# Notes on an antibody Fv against a DUF2322 family protein

The target is a DUF2322 family protein from Gammaproteobacteria, and the sequence shown may be one domain of it. The chemical problem is a mixed surface: greasy helix side chains lie between acids and bases, with a polar loop at one edge. A binder has to bury the grease without stranding a charge. No assay stands behind these notes; the structures and every effect on binding are computed.

Target: MAQNNFGAGFAQLSDCSHLSQLSLHNFTTNSTHIVPNTPGKQASCKIFYAISRNPEQHITALEARQGLILFGDYVTEERAHANTHPNIRVLLNIIKNNEVWTVTPS

Starting Fv, VH then VL: VH: QVQLQESGPGLVAPSQSLSITCTVSGFSITSRSINWVRQPPGKGLEWLGMIFGRGSTGYNSALKSRLSISKDNSKSQVFLKMNSLHTDDTARYYCARDSNNVLSYWGQGTTLTVSS VL: DIVLTQSPASLSASVGETVTITCRASGNIYGFLAWYQQKQGKSPQLLVYYAFIRPDGVPSRFSGSGSGTQYSLKINSLQPEDFGSYYCQHYEELPRTFGGGTKLEIK

Computed backbone of the complex, before any changes:
Amino acid sequence: MAQNNFGAGFAQLSDCSHLSQLSLHNFTTNSTHIVPNTPGKQASCKIFYAISRNPEQHITALEARQGLILFGDYVTEERAHANTHPNIRVLLNIIKNNEVWTVTPS
Amino acid sequence: QVQLQESGPGLVAPSQSLSITCTVSGFSITSRSINWVRQPPGKGLEWLGMIFGRGSTGYNSALKSRLSISKDNSKSQVFLKMNSLHTDDTARYYCARDSNNVLSYWGQGTTLTVSS
Amino acid sequence: DIVLTQSPASLSASVGETVTITCRASGNIYGFLAWYQQKQGKSPQLLVYYAFIRPDGVPSRFSGSGSGTQYSLKINSLQPEDFGSYYCQHYEELPRTFGGGTKLEIK
């Protein structure tokens, strides 16, 4: 991802260096999505970790909107060219399909 | 500081072509999308189209046969071209930076009058 | 294309009043809706995006709401600087479209 395309609040997010990945589970489809904390994926890890910091560790449409705000102008790219940013597509689908996901850091 | 400035011919005859330039500073058009919006006198806003940081475009469905948006990344300039002008194309033309899917920064606009 | 129908087209109100402007979409836009304010002779300015999020610097007397095809902008306790025109815009898909606008005038 190009630098400086992130949205408001991204620069203040906590580092994820203590995590190796986030495991995301979709209750609706019983499927799993992995966000690894590897080079090129660290921004997504930081964002998903930050928006799931609630007692239930859930991402619903509300948390997904916060994730889209943090992803900033990369959301514009994903809307124009589907599957350019798969992690953003997850958030868009949560909103459109009214999904609930659970996040498990490791 | 983010700034956008439109410049264009001001007055153009019907059937001719328009070219308006949006010159930007404070950000890179290789990573940000630029939108074009017009407003006829006393009327509302009309979205014309946009160019993405990667260079692909999207256009207003009713106008797309007459519109072309392009850019020169090295000059930080985005161009709106419109062919086959009508008097109904008389409007103030804005460029705006896309930010979080919405238009957070706007130029001051430039007026185009289409008249014989 | 998704059409936005904005109402009312014009509205007269006094300072201190509360007003509501509505925007109806011809198809589901999933909250991908923004509100813009335009003061006479000026460029539009963003007030609300994602249906209810205010950017930094927008006063809390502005609030957006809605879902699906029905959206509203509420302005509590109108101030003199709030008079002007208001536009909704969706960004669910291309093309993006604006509503027809609402002119808010001093009674």
């Amino acid at each position: 991802m190009a630098q400086n395309n992130f949205g408001a609040g991204f620069a203040q997010l906590s580092d994820c260096s203590h995590l190796s990945q986030l495991s995301l589970h979709n209750f609706t489809t019983n499927s799993t999505h992995i966000v690894p904390n590897t080079p090129g994926k660290q921004a997504s890890c930081k964002i998903f970790y930050a928006i799931s910091r609630n007692p239930e560790q859930h991402i619903t449409a509300l948390e997904a909107r916060q994730g889209l705000i943090l992803f900033g102008d990369y959301v514009t790219e994903e809307r124009a060219h589907a599957n350019t940013h798969p992690n953003i597509r997850v958030l868009l689908n949560i909103i459109k399909n009214n999904e609930v996901w659970t996040v498990t850091p490791s | 500081q983010v700034q956008l400035q439109e410049s264009g011919p001001g007055l153009v005859a019907p059937s001719q072509s328009l070219s308006i330039t949006c010159t930007v500073s404070g950000f890179s058009i290789t990573s940000r999308s630029i939108n074009w919006v017009r407003q006829p006198p006393g009327k509302g806003l009309e979205w014309l189209g946009m160019i993405f940081g990667r260079g692909s475009t999207g256009y207003n469905s009713a106008l797309k046969s007459r519109l072309s948006i392009s850019k020169d990344n090295s000059k930080s300039q985005v161009f709106l071209k419109m062919n086959s002008l009508h008097t109904d194309d008389t409007a103030r033309y804005y460029c705006a930076r896309d930010s979080n899917n919405v238009l957070s920064y706007w130029g001051q606009g430039t007026t185009l009058t289409v008249s014989s | 294309d998704i059409v936005l129908t904005q109402s009312p087209a014009s509205l007269s109100a006094s300072v201190g009043e509360t007003v509501t402007i509505t925007c109806r979409a011809s198809g589901n836009i999933y909250g991908f809706l923004a509100w813009y304010q335009q003061k006479q002779g000026k460029s539009p300015q963003l007030l609300v995006y994602y249906a209810f999020i205010r950017p930094d610097g927008v006063p809390s007397r502005f609030s957006g709401s809605g879902s699906g095809t029905q959206y509203s902008l509420k302005i509590n306790s109108l101030q003199p600087e709030d008079f002007g025109s208001y536009y909704c815009q969706h960004y669910e898909e291309l093309p993006r479209t604006f509503g027809g606008g609402t002119k808010l005038e001093i009674k």

Numbering runs sequentially along each chain. On the target, L68, I69, L92 and I95 supply the grease, D73 and E77 the acids, R65, R79 and K96 the bases, and N4 and N5 the loop. VH faces the loop, D73 and E77, while VL covers the greasy patch and its bases. The reference is the best design so far, at first the starting Fv.

## CDR-H3 beside D73 and T76

Consider VH D98Y. Relative to the reference, the affinity of this binder for the target is predicted to be greatly lowered, so the reference stands. D98 is in CDR-H3, where it hydrogen-bonds to the target's T76 but sits close to D73, another acid. The model finds no settled placement for Y98. The swap removes the like charge, yet a bulky ring may simply fit poorly here.

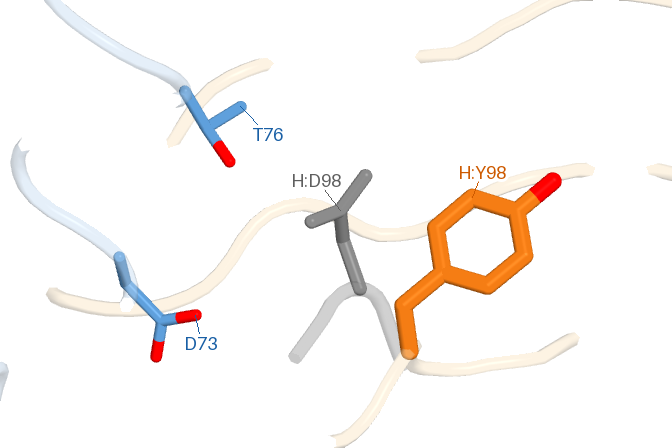
VH D98Y laid onto the earlier design's pose, with the old side chain in gray, the new one in orange and target residues D73 and T76 in blue. Here and below, any dashes link polar atoms that lie close in one sampled model; the discussion ignores those that don't recur across predictions.

Model says VH F52I/D98K/S99Y with VL Y91D leaves the predicted interface with the target about as strong as before; the reference stays. In CDR-H2, F52 rests on T76 and A80, whereas I52 rests on E77. In CDR-H3, K98 keeps the hydrogen bond to T76 and Y99 reaches A8, but neighboring N100 loses its backbone hydrogen bond to D73. In CDR-L3, D91 keeps the backbone hydrogen bond Y91 makes to R79. Gains and losses may cancel.

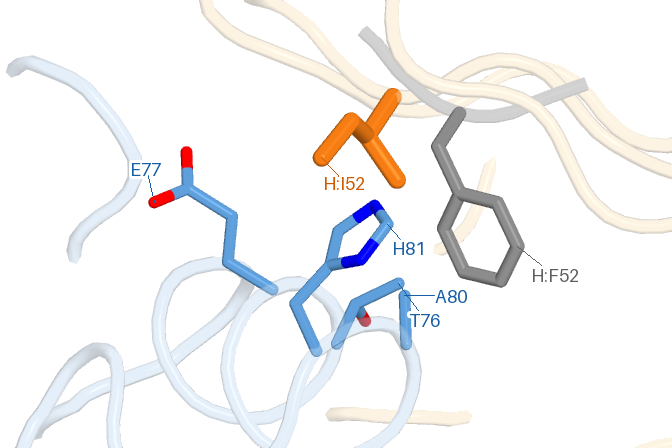
VH F52I, shown with target residues T76, E77, A80 and H81.

## CDR-H1 at the loop, CDR-L1 on the greasy patch

VH S31D is worth a look, because it doesn't noticeably move predicted binding to the target. The reference is unchanged. S31, in CDR-H1, lies at the edge of the interface, only grazing N5 and D73; D31 grazes N5 alone. One small polar side chain replaces another where there is little contact to lose, which probably explains the flat result.

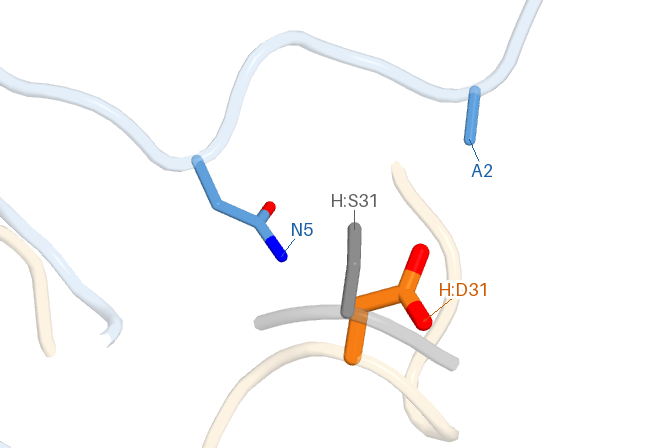
VH S31D, shown with target residues A2 and N5.

According to the structural model, VL F32L/I53V sharply decreases binding to the target, and neither swap is kept. F32, in CDR-L1, lies against L68, R79, L92 and I95; I53, in CDR-L2, covers I69. Neither replacement gets a reliable placement. Leucine is smaller than phenylalanine and has no ring, so it may fill the greasy patch less well, but the pair doesn't show which swap matters.

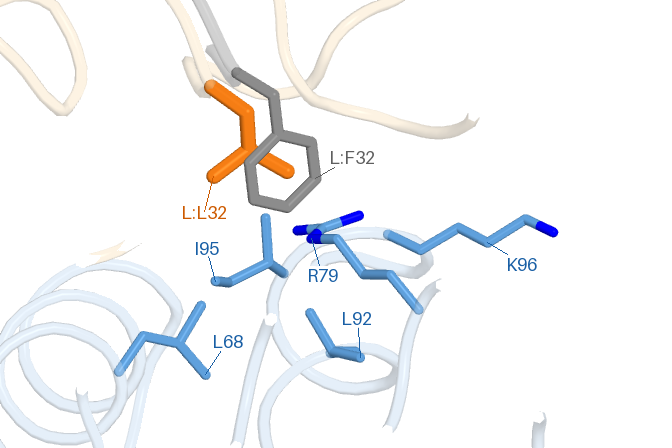
VL F32L, shown with target residues L68, R79, L92, I95 and K96.

## CDR-H2 near E77, CDR-H3 near R79

Consider VH F52L/G53R. Relative to the reference, the affinity of this binder for the target is predicted to be raised, and both swaps carry forward as the new reference. In CDR-H2, L52 lies on E77 and A80, where F52 had covered T76 and A80. G53 has no steady contact, while R53 reaches N5 and forms a salt bridge with E77. That pairing of opposite charges is a likely contributor, though the two swaps aren't separated. Some VL backbone hydrogen bonds, to R65 and R79, are lost along the way.

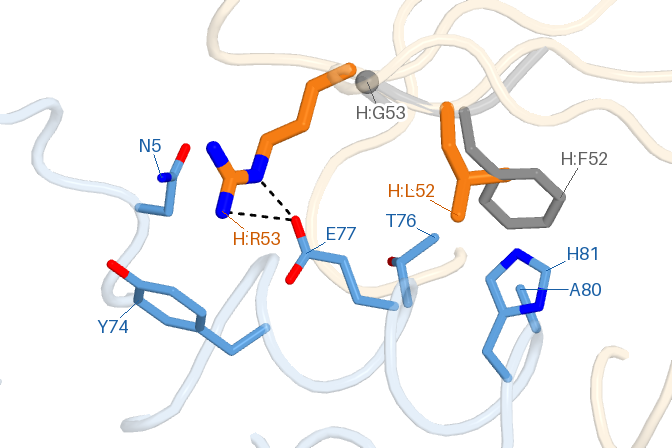
VH F52L/G53R, shown with target residues N5, Y74, T76, E77, A80 and H81.

Model says VH N101E strengthens the predicted interface with the target, and E101 joins the reference. N101, in CDR-H3, already touches V75 and R79 and hydrogen-bonds to R79. E101 keeps the packing, turns the R79 contact into a salt bridge, and adds a hydrogen bond to T76 and a backbone one to D73. A negative charge opposite R79 is the simplest explanation, and this swap stands alone. VL Y91 and E92 also regain their backbone hydrogen bonds to R79.

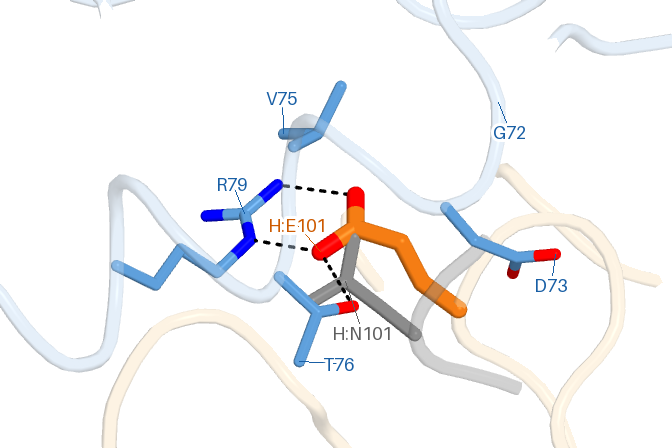
VH N101E, shown with target residues G72, D73, V75, T76 and R79.

## The VL face from R65 to K96

VL Y50I/L94F is worth a look, because it leaves predicted binding to the target about level. The reference stays. Y50, in CDR-L2, covers R65, L68 and I69; I50 keeps R65 and I69 but gives up L68. L94, in CDR-L3, touches A80, and F94 adds R79. Both positions stay greasy, which may be why little changes.

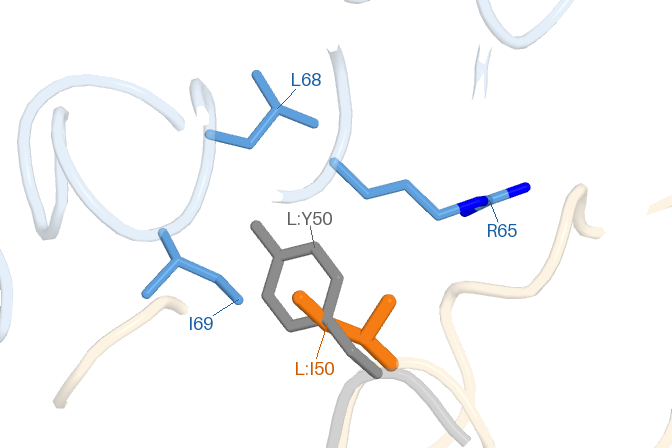
VL Y50I, shown with target residues R65, L68 and I69.

According to the structural model, VL F32L/I53V, now placed on the improved VH, again decreases binding to the target by a large margin. The reference stays. This time L32 has a clear position, but it touches only R79 and leaves L68, L92 and I95. V53 loses steady contact with I69. The smaller side chains may leave grease uncovered, though the pair still doesn't divide the blame.

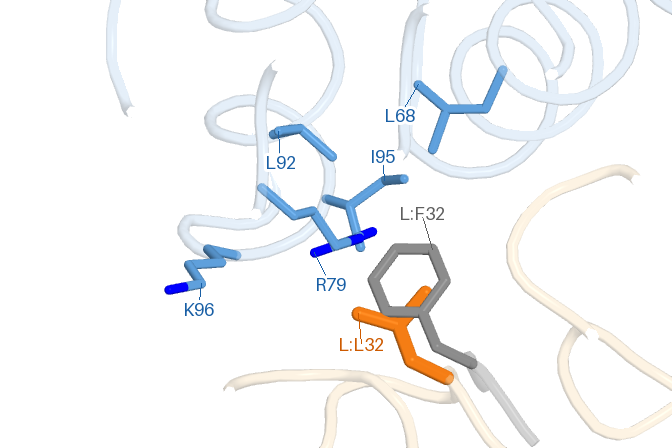
VL F32L on the improved VH, shown with target residues L68, R79, L92, I95 and K96.

Consider VH R32Y/S99L with VL F32N/Y50H. Relative to the reference, the affinity of this binder for the target is predicted to be greatly lowered, and nothing is kept. VH R32, in CDR-H1, had a salt bridge with D73 and a hydrogen bond to the backbone of N4; Y32 has no steady contact, and neither does L99. VL N32 trades its greasy neighbors for a hydrogen bond to R65, and H50 keeps only R65. The whole binder shifts, and R53 loses its salt bridge with E77. Polar side chains over the greasy patch may contribute, but four swaps are tangled together.

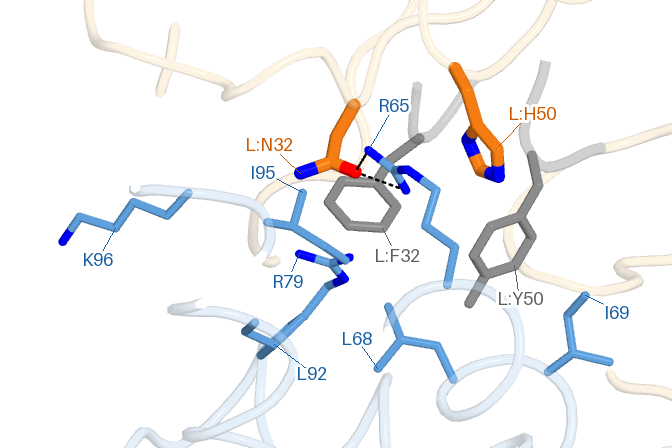
VL F32N/Y50H, shown with target residues R65, L68, I69, R79, L92, I95 and K96.

## CDR-H3 and the VL patch, position by position

Model says VH N100I leaves the predicted interface with the target essentially intact, and the reference is unchanged. N100, in CDR-H3, meets D73 through a backbone hydrogen bond, and I100 does the same. Because the backbone makes the contact, the side chain probably matters little.

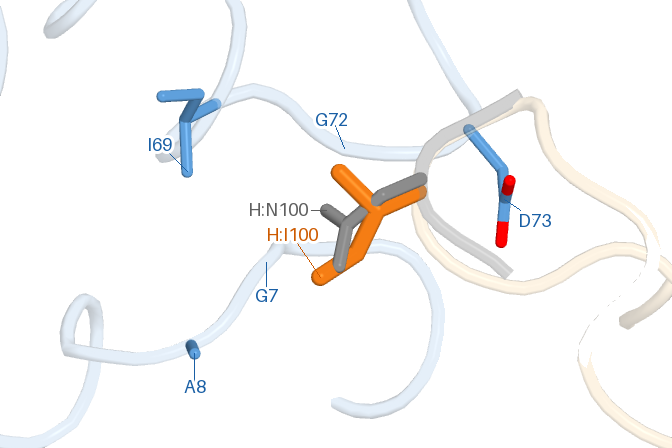
VH N100I, shown with target residues G7, A8, I69, G72 and D73.

VH D98Y with VL Y50R is worth a look, because it impairs predicted binding to the target; the reference stays. Y98 now has a position, resting on T76. R50 hydrogen-bonds to the backbone of R65 but gives up Y50's packing on R65, L68 and I69. A charged side chain seems a poor substitute over L68 and I69, although the pair leaves each swap's share open.

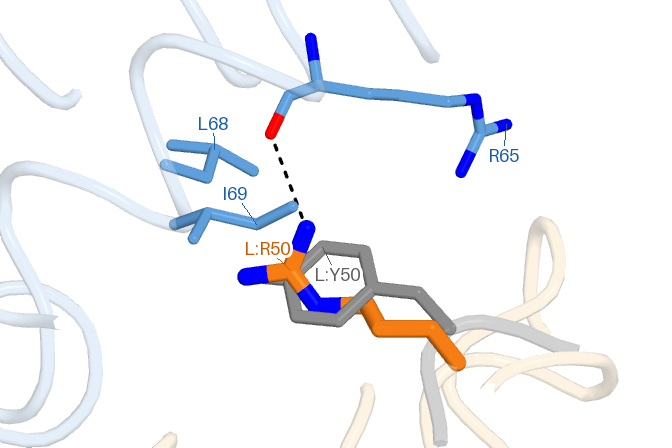
VL Y50R, shown with target residues R65, L68 and I69.

According to the structural model, VL F32L on its own strongly decreases binding to the target, and the reference stays. F32's packing on L68, R79, L92 and I95 shrinks to a graze of R79. With no partner swap, the loss belongs to this position: leucine probably lacks the size and the flat ring to cover the patch. Across the interface, VH N100 and E101 also lose their backbone hydrogen bonds to D73.

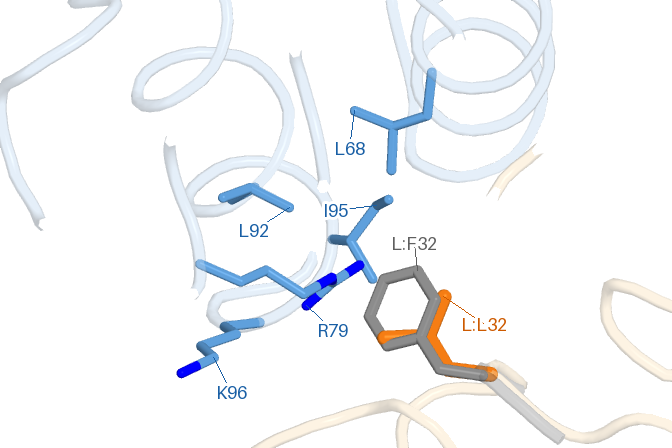
VL F32L alone, shown with target residues L68, R79, L92, I95 and K96.

Consider VH R32I/D98N with VL Y30E/E92L. Relative to the reference, the affinity of this binder for the target is predicted to be neither raised nor lowered to any real degree, so nothing carries forward. I32 gives up the salt bridge with D73 and only grazes N4 and N5. N98 removes the like charge beside D73. In VL, E30 still lies on K96, while L92 loses a salt bridge with K96 but keeps its backbone hydrogen bond to R79. Lost attraction and relieved repulsion may offset each other.

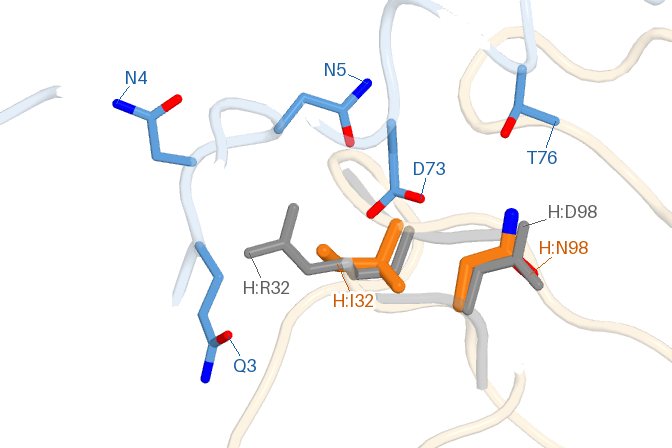
VH R32I/D98N, shown with target residues Q3, N4, N5, D73 and T76.

## Both chains across the helices

Model says VH R32Y/S33I/D98L with VL F32Y strengthens the predicted interface with the target, and all four swaps enter the reference. VH Y32 rests on N4 in place of R32's polar contacts, I33 gains T76, and L98 lies on D73 and T76 where D98 had been an acid facing an acid. VL Y32 keeps L68, R79 and I95 but leaves L92. Added greasy contact from VH may help. Removing D98's charge can't be the whole story, since other swaps did that without a gain, and no single swap here can be credited.

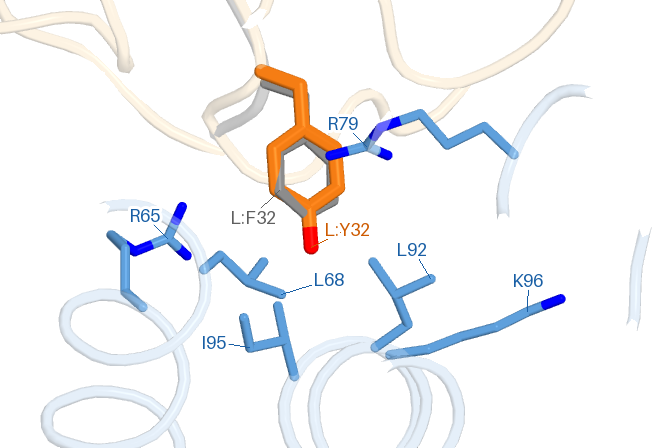
VL F32Y, shown with target residues R65, L68, R79, L92, I95 and K96.

VH S56T/N100R with VL Y30Q/Y32Q is worth a look, because it doesn't clearly move predicted binding to the target. The reference stays. T56, in CDR-H2, keeps S56's hydrogen bond and packing on H81. R100 keeps the backbone hydrogen bond to D73 and adds A8. Q30 loses K96 and the backbone hydrogen bond to R65. Q32 leaves L68 and I95 but hydrogen-bonds to R79, which may partly compensate; the other swaps could also hide a cost.

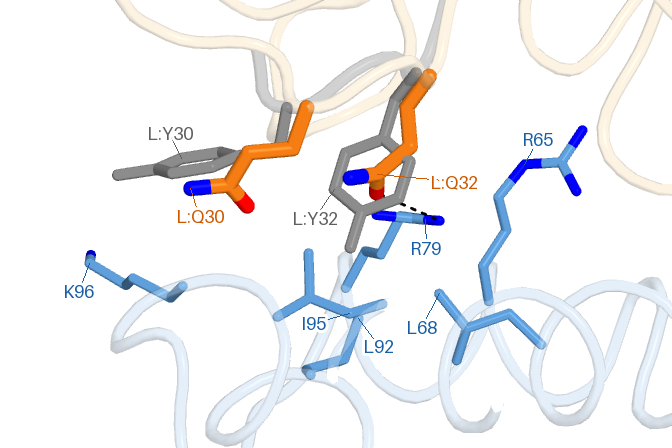
VL Y32Q/Y30Q, shown with target residues R65, L68, R79, L92, I95 and K96.

According to the structural model, VH I33L/L52M/L98F with VL Y91I greatly decreases binding to the target, and none of it is kept. L33 still touches T76, but M52 keeps only A80 and loses E77. F98 stays on T76 and leaves D73. I91 loses Y91's backbone hydrogen bond to R79. A bulky ring at VH 98 again accompanies a loss, so size may matter there, but the contacts don't single out a culprit.

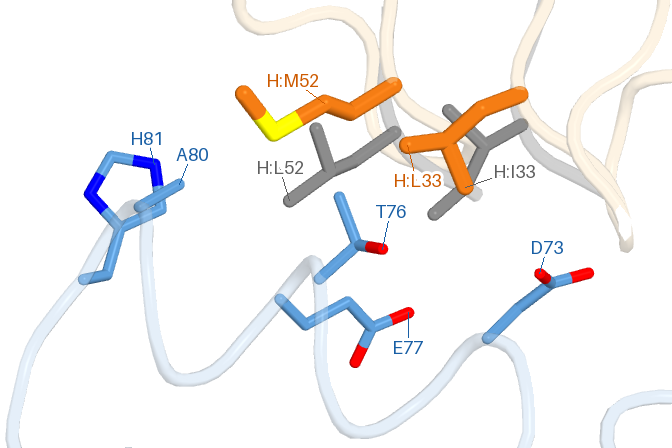
VH L52M/I33L, shown with target residues D73, T76, E77, A80 and H81.

Consider VH S56V/S99G with VL Y30F/G31N. Relative to the reference, the affinity of this binder for the target is predicted to be lowered, and the reference stays. V56 still touches H81 but cannot hydrogen-bond to it through its greasy side chain, a plausible part of the loss. F30 keeps I95 and K96 without Y30's backbone hydrogen bond to R65. G99 and N31 only graze the target, as S99 and G31 did.

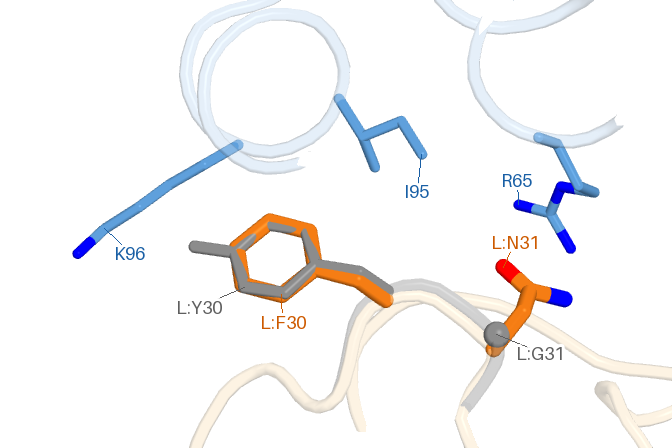
VL Y30F/G31N, shown with target residues R65, I95 and K96.

Model says VH S31D with VL Y32F/I53V/E92D leaves the predicted interface with the target much as it was, and the reference stays. D31 loses S31's contacts with N4. F32 regains L92 while holding L68, R79 and I95. V53 only grazes I69. D92 swaps a backbone hydrogen bond to R79 for salt bridges with R79 and K96. An aromatic ring remains over the greasy patch, which may help keep the result level.

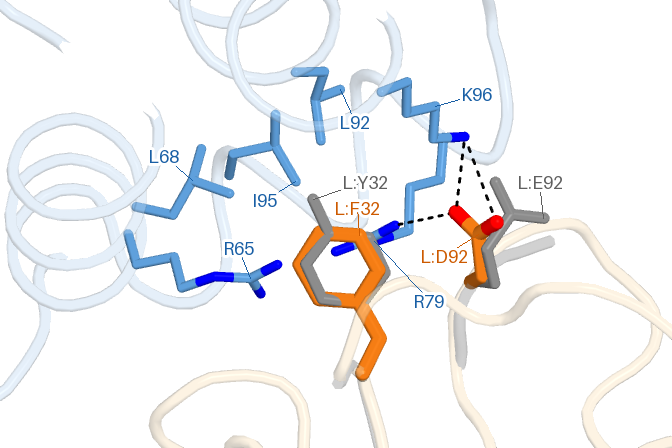
VL Y32F/E92D, shown with target residues R65, L68, R79, L92, I95 and K96.

## The final complex

The last reference is the best design overall: VH R32Y/S33I/F52L/G53R/D98L/N101E with VL F32Y. It is predicted to bind far better than the starting Fv.

Final Fv, VH then VL: VH: QVQLQESGPGLVAPSQSLSITCTVSGFSITSYIINWVRQPPGKGLEWLGMILRRGSTGYNSALKSRLSISKDNSKSQVFLKMNSLHTDDTARYYCARLSNEVLSYWGQGTTLTVSS VL: DIVLTQSPASLSASVGETVTITCRASGNIYGYLAWYQQKQGKSPQLLVYYAFIRPDGVPSRFSGSGSGTQYSLKINSLQPEDFGSYYCQHYEELPRTFGGGTKLEIK

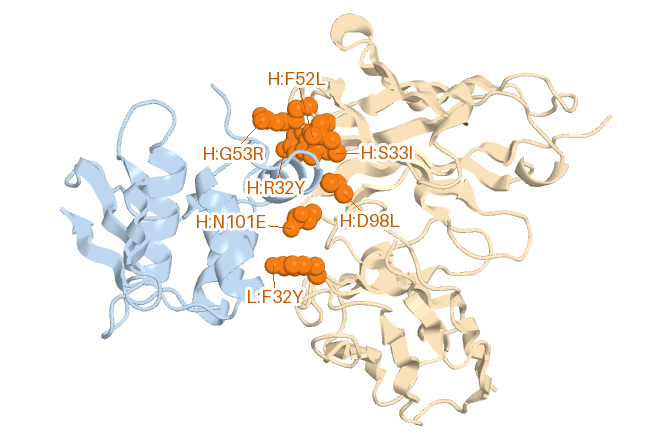
The whole final complex, with the target in pale blue, the binder in pale orange and the side chains that differ from the start as orange spheres.

## What this target wants from a binder

The predictions favor an aromatic side chain at VL 32, over L68, R79 and I95. Phenylalanine and tyrosine both serve, and leucine alone is costly. Glutamine holds level in a group of swaps, so the rule isn't absolute. Nearby, VL 50 appears to want a greasy or aromatic side chain over R65 and I69: isoleucine is tolerated, while histidine and arginine appear only in weakened groups.

On the VH side, the clearest single gain is an acid at 101, facing R79. Arginine at 53, facing E77, is favored together with leucine at 52, but their shares are unknown. Leucine at 98 belongs to an improved group, as do tyrosine at 32 and isoleucine at 33. At 98, a bulky aromatic is best avoided: tyrosine alone is predicted to do great harm, and phenylalanine appears in a weakened group.

Some positions leave room. VH 100 works through its backbone and accepts isoleucine, and VH 31 accepts aspartate. At VH 56, a side chain that can hydrogen-bond to H81 looks safer than valine, though that evidence comes from mixed groups. Overall, the predictions favor matching R79 and E77 with opposite charges, keeping the greasy patch covered, and not forcing bulk in beside D73 and T76.